Engineer: The target is a RelE/ParE family toxin from a type II toxin-antitoxin system in Labrys, and the binder is a small designed protein.
Target sequence: MTTRYEIFFRLNARSDLLSIYKHIAKAVAPKTAGSFVLGIEEFCRGLTQFPQRGIVRPGMRPGTRLAFYRRQVTISYFIDEENKRIVILEILGKGRDFEAALGIKNKNG
Starting binder sequence: SLPGETKEEKFERLSKLGKKLAREAKEAGATKEEVKAIANAEADKNPDLSLMYYVPAVFEFEKLLAQ

A model of the two together, with the target as the first chain:
Amino acid sequence: MTTRYEIFFRLNARSDLLSIYKHIAKAVAPKTAGSFVLGIEEFCRGLTQFPQRGIVRPGMRPGTRLAFYRRQVTISYFIDEENKRIVILEILGKGRDFEAALGIKNKNG
Amino acid sequence: SLPGETKEEKFERLSKLGKKLAREAKEAGATKEEVKAIANAEADKNPDLSLMYYVPAVFEFEKLLAQ
């Protein structure tokens, strides 16, 4: 009936999450950073409900999809049908839009 | 997640585990790359650890190195 997928974060996606955490923790607070990064992870895990909901754009590798968390974070992923996994490839913030939306300010910048 | 656990409770629980790894690794003279490898391996074995184990472990270890 319902196909069950597991979520797998590639090492680059894990490093992306760490980078987002560090940025928010320095600019705001570790607790805020933790809540935000956990929200991203939960959003990614929710992709198993409708794996094909992400959009496909020209120029991406075949099978790659994009999903957007709170208009602030772009998540690229693909559906690994062989292993029944959703593979999270990258997790990228929107630069200054991301910072402005969270109230983060550039200190030296 | 544990039954009835909020996001904040989950973050605090996993952060505590990650910080424990960081402190043990610092005492053992591990490198940052070794801490990353350990945390990634644990997250691969146990999905409930999630990335909120990896992230606090590496962040805390970097803080300990800077002291």
């Amino acid at each position: 009936m319902t196909t069950r997928y597991e979520i797998f974060f590639r090492l680059n996606a894990r490093s992306d999450l760490l980078s987002i955490y560090k940025h928010i923790a320095k600019a705001v607070a570790p607790k805020t950073a933790g809540s935000f990064v956990l929200g991203i992870e939960e959003f990614c895990r929710g992709l198993t409900q409708f794996p094909q909901r992400g959009i496909v754009r020209p120029g991406m590798r075949p099978g790659t999809r994009l999903a957007f968390y709170r208009r602030q974070v772009t998540i690229s992923y693909f559906i690994d049908e062989e292993n029944k996994r959703i593979v999270i490839l990258e997790i990228l913030g929107k630069g200054r839009d991301f910072e402005a939306a969270l109230g983060i300010k550039n200190k030296n910048g | 997640s544990l039954p009835g656990e909020t996001k904040e409770e989950k973050f605090e629980r996993l952060s505590k585990l990650g910080k424990k790894l960081a402190r043990e690794a610092k005492e053992a003279g591990a490198t940052k790359e070794e801490v990353k490898a350990i945390a990634n391996a644990e997250a691969d074995k146990n999905p409930d650890l999630s990335l909120m184990y990896y992230v606090p472990a590496v962040f805390e270890f970097e803080k300990l190195l800077a002291q």
Structures and binding outcomes alike are computed from modelled complexes, not measured. The first candidate carries N40G, in the binder's helix 2. What does N40 do before the change?

Analyst: N40 sits against the target's L11 and R14, and hydrogen-bonds to R14 through both its side chain and its backbone. Computed binding neither rises nor falls noticeably with glycine there, so the starting design stays the parent. G40 keeps only a marginal contact with R14, and the backbone hydrogen bond from the binder's L51 to the target's E41 disappears too. Perhaps the polar contacts N40 makes add little net benefit, since they can be lost at no clear predicted cost.

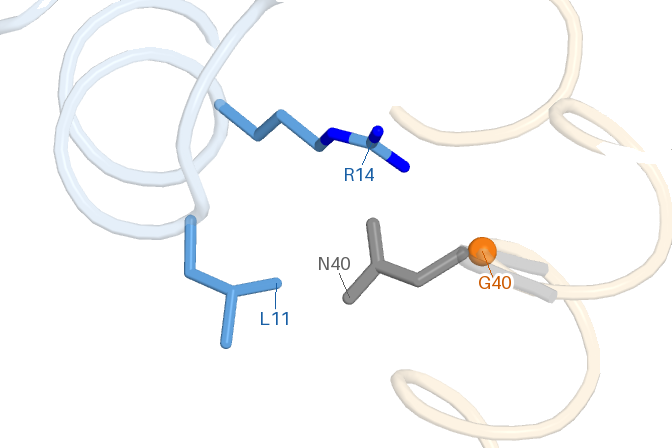
N40G, with the old side chain in gray, the new residue in orange and the target's L11 and R14 in blue. Only one of the repeated predictions is pictured each time, with dashes for its possible hydrogen bonds; the description keeps to bonds found in a majority of the models.

Engineer: The next candidate is V55F, in helix 3. What surrounds that valine?

Analyst: V55 rests against the target's L17, L18 and Y21, a greasy patch. The candidate comes out behind the parent in the prediction, so valine stays. F55 still reaches all three residues and adds V37, while the binder's F59 picks up the target's A25. More contact does not mean better predicted binding here; a likely reason is that the larger phenylalanine is a poorer fit in a space that valine already fills.

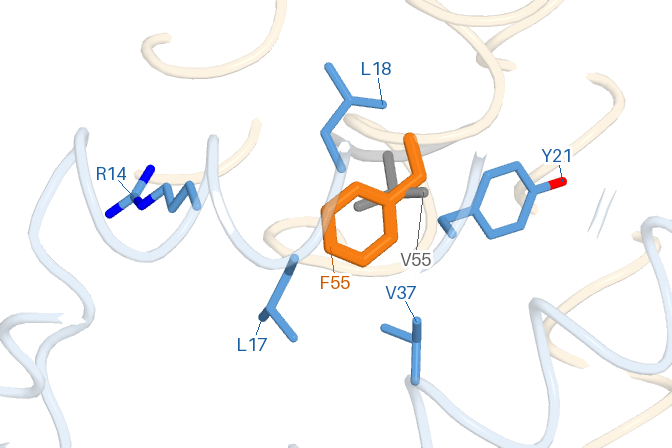
V55F, with the target's R14, L17, L18, Y21 and V37.

Engineer: Now E12L, in helix 1. Does the glutamate have a partner?

Analyst: Only a loose one: E12 just grazes the target's K31. The change is computed to be neutral, and the parent is kept. L12 has no lasting contact with the target. Swapping a charged side chain for a greasy one probably matters little where the original interaction is so slight.

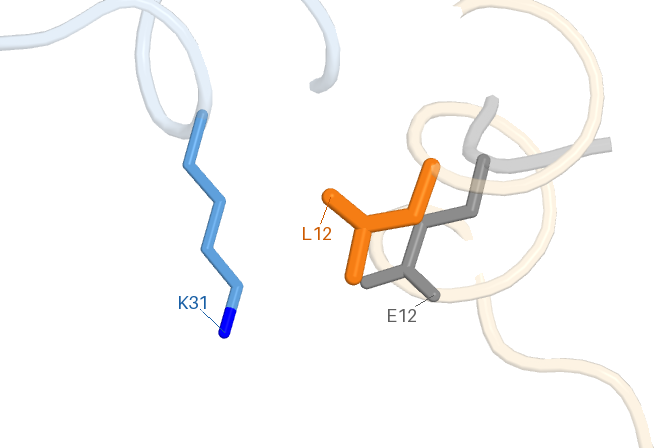
E12L, with the target's K31.

Engineer: F59D puts an acid in place of an aromatic ring in helix 3. What does the ring touch?

Analyst: F59 lies against the target's Y21 and K22. The change is expected to help, and F59D becomes part of the parent. D59 keeps the contact with Y21 but no longer touches K22, and the binder's K7 gains a contact with the target's G39. An acidic side chain may suit the neighborhood of the positively charged K22 better than a greasy ring does, although the model shows no salt bridge between D59 and K22.

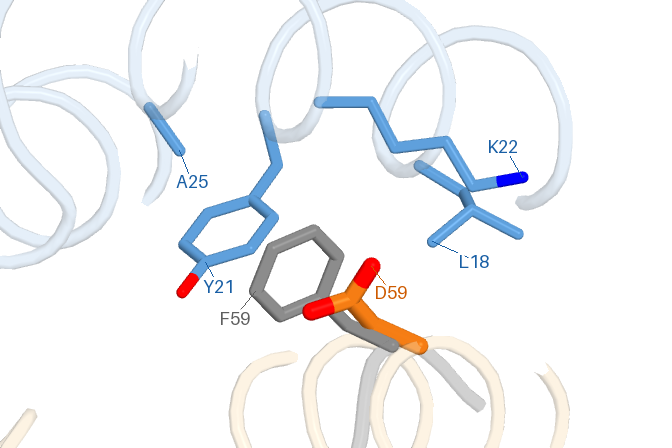
F59D, with the target's L18, Y21, K22 and A25.

Engineer: With F59D in the parent, the next candidate is D44N in helix 2. That keeps the size and removes the charge. What is D44 doing?

Analyst: It forms a salt bridge with the target's R14. Predicted affinity falls sharply with asparagine, so D44 stays. N44 has no lasting contact with the target, and K7 loses its contact with G39. Because the two side chains are nearly the same size, the missing negative charge opposite R14 is the likeliest cause.

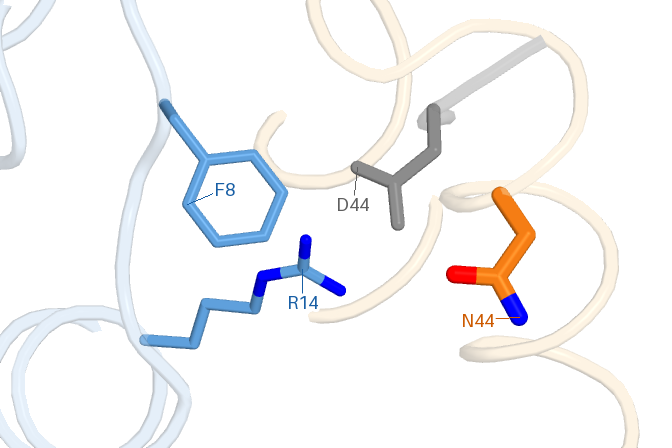
D44N, with the target's F8 and R14.

Engineer: K7Y is next, in helix 1. What would the lysine give up?

Analyst: K7 touches the target's L38, G39 and E42, and makes a salt bridge with E42. In the prediction this candidate ends up level with the parent, which is retained. Y7 still reaches those three residues and adds S35. Nearby, the binder's K10 now forms a salt bridge with E42, E12 leans on K31, and M52 reaches G34. The ring's added contact and K10's new salt bridge may together offset the charge lost at position 7.

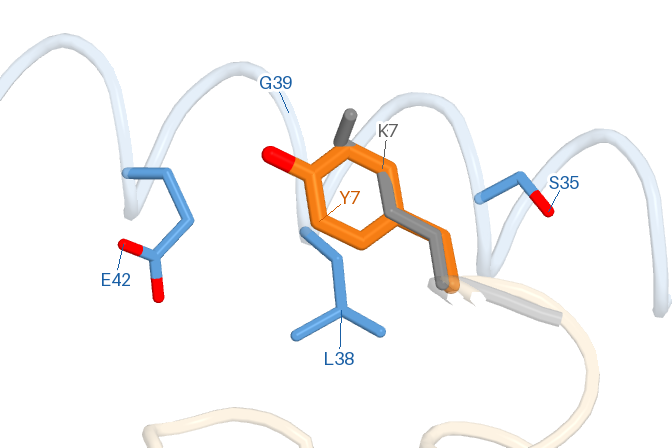
K7Y, with the target's S35, L38, G39 and E42.

Engineer: Then L51Y, at the start of helix 3. How buried is that leucine?

Analyst: It touches four target residues, F9, R14, L17 and E41, and its backbone hydrogen-bonds to E41. Tyrosine is computed to be strongly unfavorable, and the parent keeps L51. Y51 holds on to F9, R14 and the backbone hydrogen bond, but its side chain loses L17 and E41, and K7 again loses G39. The likely problem is size and polarity: a bulky ring with a hydroxyl group replaces a compact, greasy side chain.

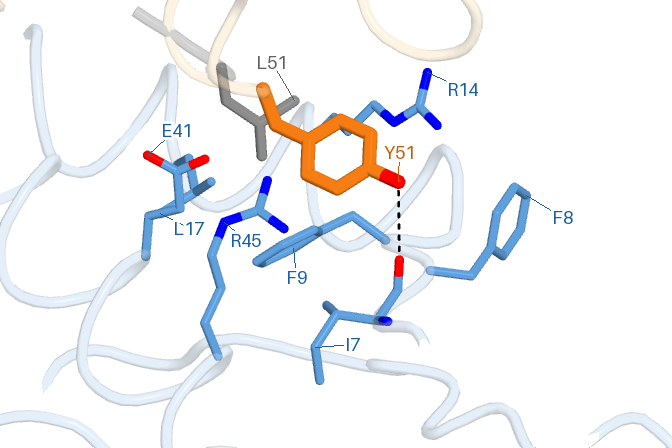
L51Y, with the target's I7, F8, F9, R14, L17, E41 and R45.

Engineer: K36E reverses a charge in helix 2. Is K36 near the target?

Analyst: No, it has no lasting contact with the target. Even so, the candidate comes out ahead in the prediction, and K36E joins F59D in the parent. E36 does not touch the target either, so the contacts leave this gain unexplained. A longer-range effect of the charge is possible, but nothing in the modelled interface confirms it.

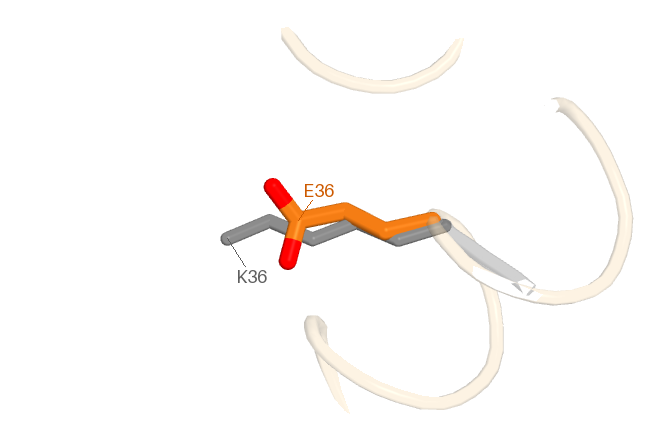
K36E, where no target residue is close enough to be drawn.

Engineer: From that parent, A43R, also in helix 2. What does the alanine contact?

Analyst: Very little: A43 only brushes the target's R14. Computed binding goes down by a large margin with arginine, so the alanine remains. R43 ends up close to the target's R45. Two positive charges near each other repel, which probably accounts for much of the loss.

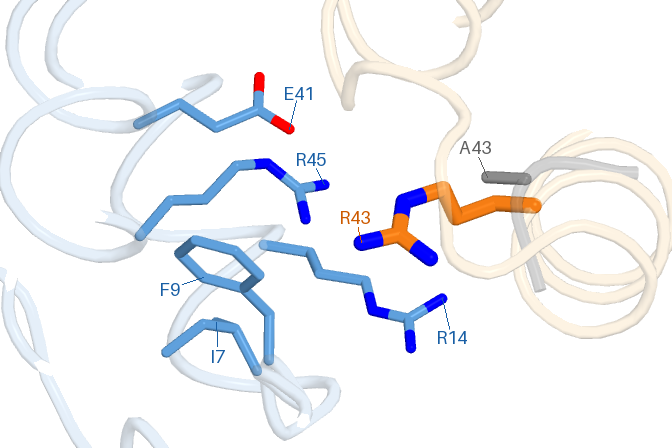
A43R, with the target's I7, F9, R14, E41 and R45.

Engineer: The next candidate is Y54D in helix 3. What is the tyrosine's role?

Analyst: Y54 lies against the target's R14. The change is expected to hurt badly, and Y54 is retained. The model does not settle on a reliable placement for this candidate, so its new contacts can't be read. The loss of a large aromatic surface is a plausible cause. An acid facing an arginine might have looked attractive on charge alone, but the prediction gives that idea no support here.

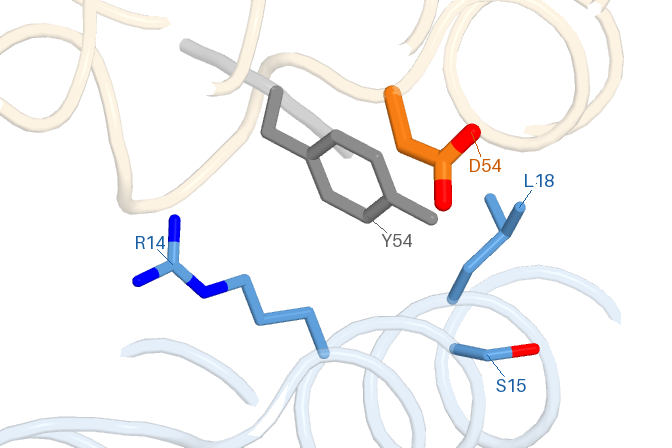
Y54D, the variant laid onto the earlier design's pose, with the target's R14, S15 and L18.

Engineer: P56V replaces a proline within helix 3. Does P56 touch the target?

Analyst: It has no lasting contact there. Predicted affinity rises with valine, and P56V is carried forward, so the parent now holds F59D/K36E/P56V. V56 makes no target contact either, so the interface itself does not explain the gain. One possibility lies within the binder: proline has no backbone N-H to offer a helix, whereas valine does, so the helix may be better supported.

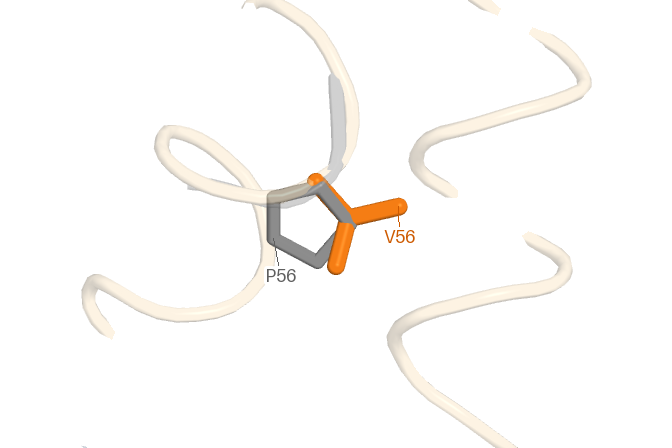
P56V, where no target residue is close enough to be drawn.

Engineer: On that parent, E8N in helix 1. Is the glutamate engaged?

Analyst: Not in this parent. E8 lay against the target's K31 in the starting design, but now has no lasting contact. The prediction barely separates the candidate from the parent, which stands. N8 has no lasting contact either, so removing this charge probably disturbs little at the interface.

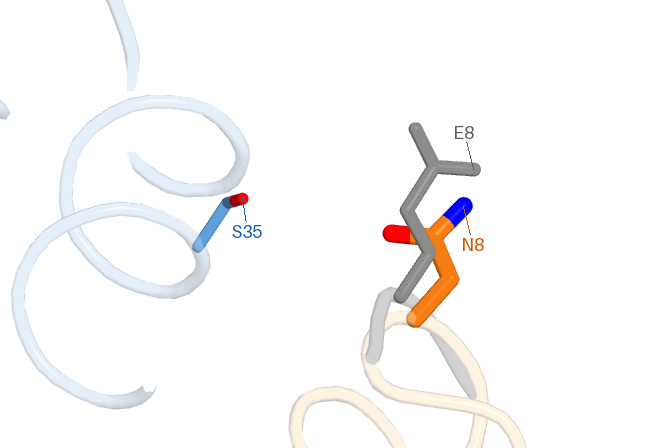
E8N, with the target's S35.

Engineer: And E8L, at the same position but greasy?

Analyst: The starting point is the same, with E8 making no steady contact. This change is computed to be neither favorable nor unfavorable, and E8 stays. L8 does gain a contact, lying against the target's K31. Leucine can't pair with the lysine's charge, so the added contact may be worth little.

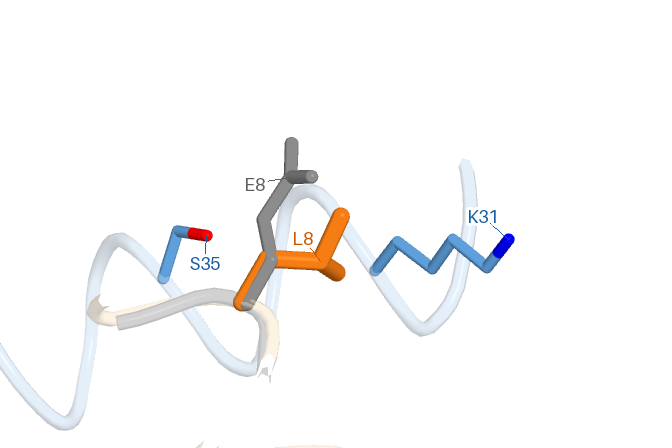
E8L, with the target's K31 and S35.

Engineer: Back to position 7 with K7Q, which is polar but uncharged. What does K7 hold now?

Analyst: It touches the target's S35 and L38, and keeps its salt bridge with E42. The candidate is predicted to bind about as well as the parent, so the lysine is kept. Q7 gives up the salt bridge, forms a hydrogen bond with S35 and still touches L38. One polar interaction seems to stand in for another.

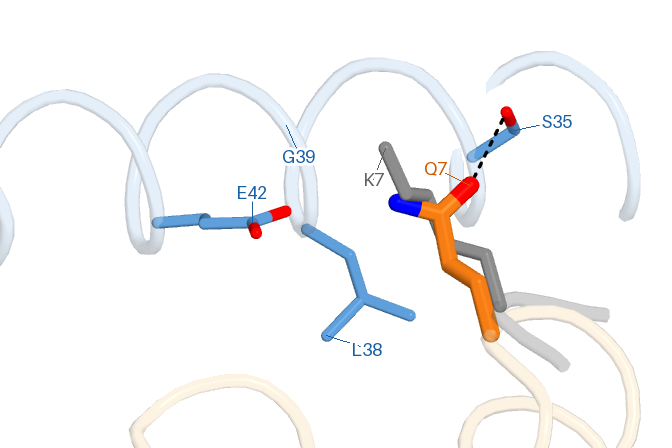
K7Q, with the target's S35, L38, G39 and E42.

Engineer: A30K adds a positive charge in a binder loop. Is anything close by?

Analyst: A30 has no steady target contact. No clear shift in computed binding follows, and the parent is unchanged. K30 does not settle against the target either, which fits a position too remote to matter much.

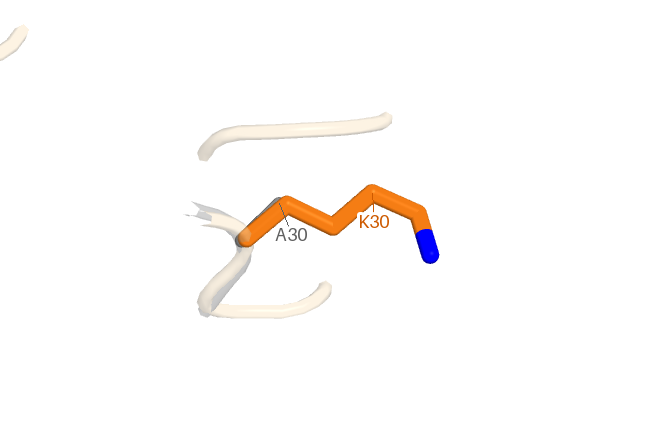
A30K, where no target residue is close enough to be drawn.

Engineer: F11W enlarges an aromatic side chain in helix 1. What does F11 cover?

Analyst: It covers the target's Y21, P30, K31 and G34. Tryptophan is expected to make little difference, and F11 remains. W11 keeps P30, K31 and G34 but loses Y21. The larger ring system probably makes up for that contact without adding anything beyond it.

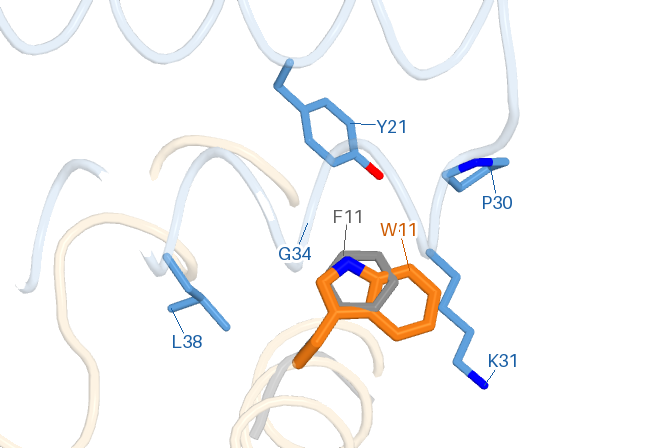
F11W, with the target's Y21, P30, K31, G34 and L38.

Engineer: E12L returns, this time on the F59D/K36E/P56V parent. Is E12 placed differently now?

Analyst: Yes, it now forms a salt bridge with the target's K31. Even so, predicted affinity holds steady with leucine, and the parent keeps E12. L12 only skims K31. This salt bridge therefore seems to contribute little, perhaps because it is exposed to water.

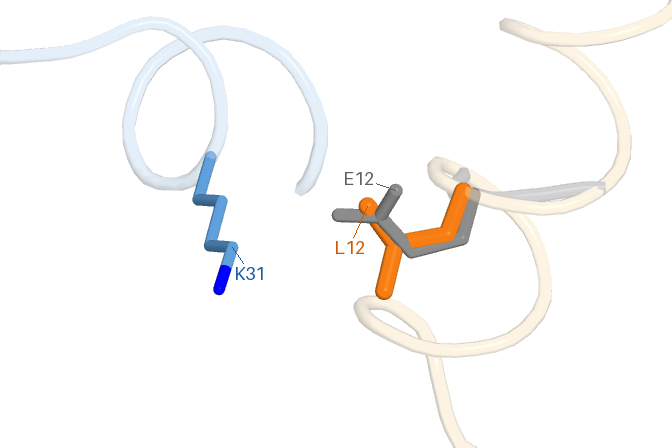
E12L, on the later parent, with the target's K31.

Engineer: F11Y keeps the ring and adds a hydroxyl. What changes around it?

Analyst: F11 starts from the same four target neighbors, Y21, P30, K31 and G34. The computed result is a near tie, so the phenylalanine stays. Y11 keeps all four contacts and adds a hydrogen bond to Y21. Its hydroxyl group may lose about as much in giving up water as it gains from that bond.

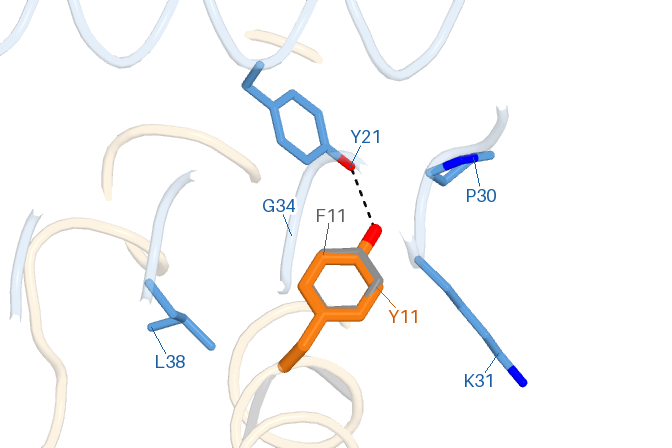
F11Y, with the target's Y21, P30, K31, G34 and L38.

Engineer: L51V trims the leucine slightly. What is at stake?

Analyst: L51 touches the target's F9, R14, L17 and E41, with its backbone hydrogen-bonded to E41. In the prediction, valine neither gains nor loses clear ground, and L51 is kept. V51 preserves every one of those contacts, and the binder's Y54 also reaches L18. Both side chains are compact and greasy, which probably explains the tolerance.

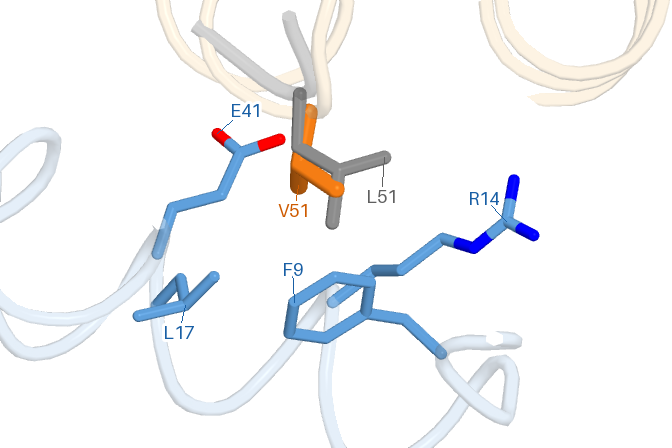
L51V, with the target's F9, R14, L17 and E41.

Engineer: Which design stands at the end?

Analyst: The parent with F59D/K36E/P56V, which is computed to be far more favorable than the starting design.
Final binder sequence: SLPGETKEEKFERLSKLGKKLAREAKEAGATKEEVEAIANAEADKNPDLSLMYYVVAVDEFEKLLAQ

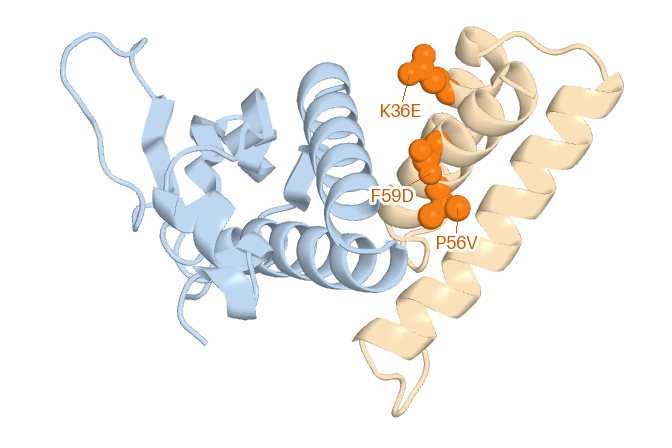
The whole final complex, with the target in pale blue, the binder in pale orange, and the side chains that differ from the start as orange spheres.

Engineer: What does this target want from a binder?

Analyst: The predictions favor a negative charge opposite the target's R14. D44 supplies it, and asparagine is no substitute. Beside it, Y54 should not become an acid, and position 43 should not carry a positive charge near R45.

The greasy patch around F9, L17, L18 and Y21 favors compact aliphatic side chains. At 51, leucine and valine serve equally well while tyrosine costs a great deal; at 55, valine is preferred to phenylalanine. At 59, by the target's Y21 and K22, aspartate is favored over phenylalanine.

Other contacts look more forgiving. Position 11 accepts any of the three aromatics tried, position 7 accepts lysine, tyrosine or glutamine, and positions 8, 12 and 40 tolerate the changes tested. A visible contact, even a salt bridge, is no guarantee that a residue matters.

K36E and P56V are also favored, though neither touches the target, so their benefit remains unexplained by the interface.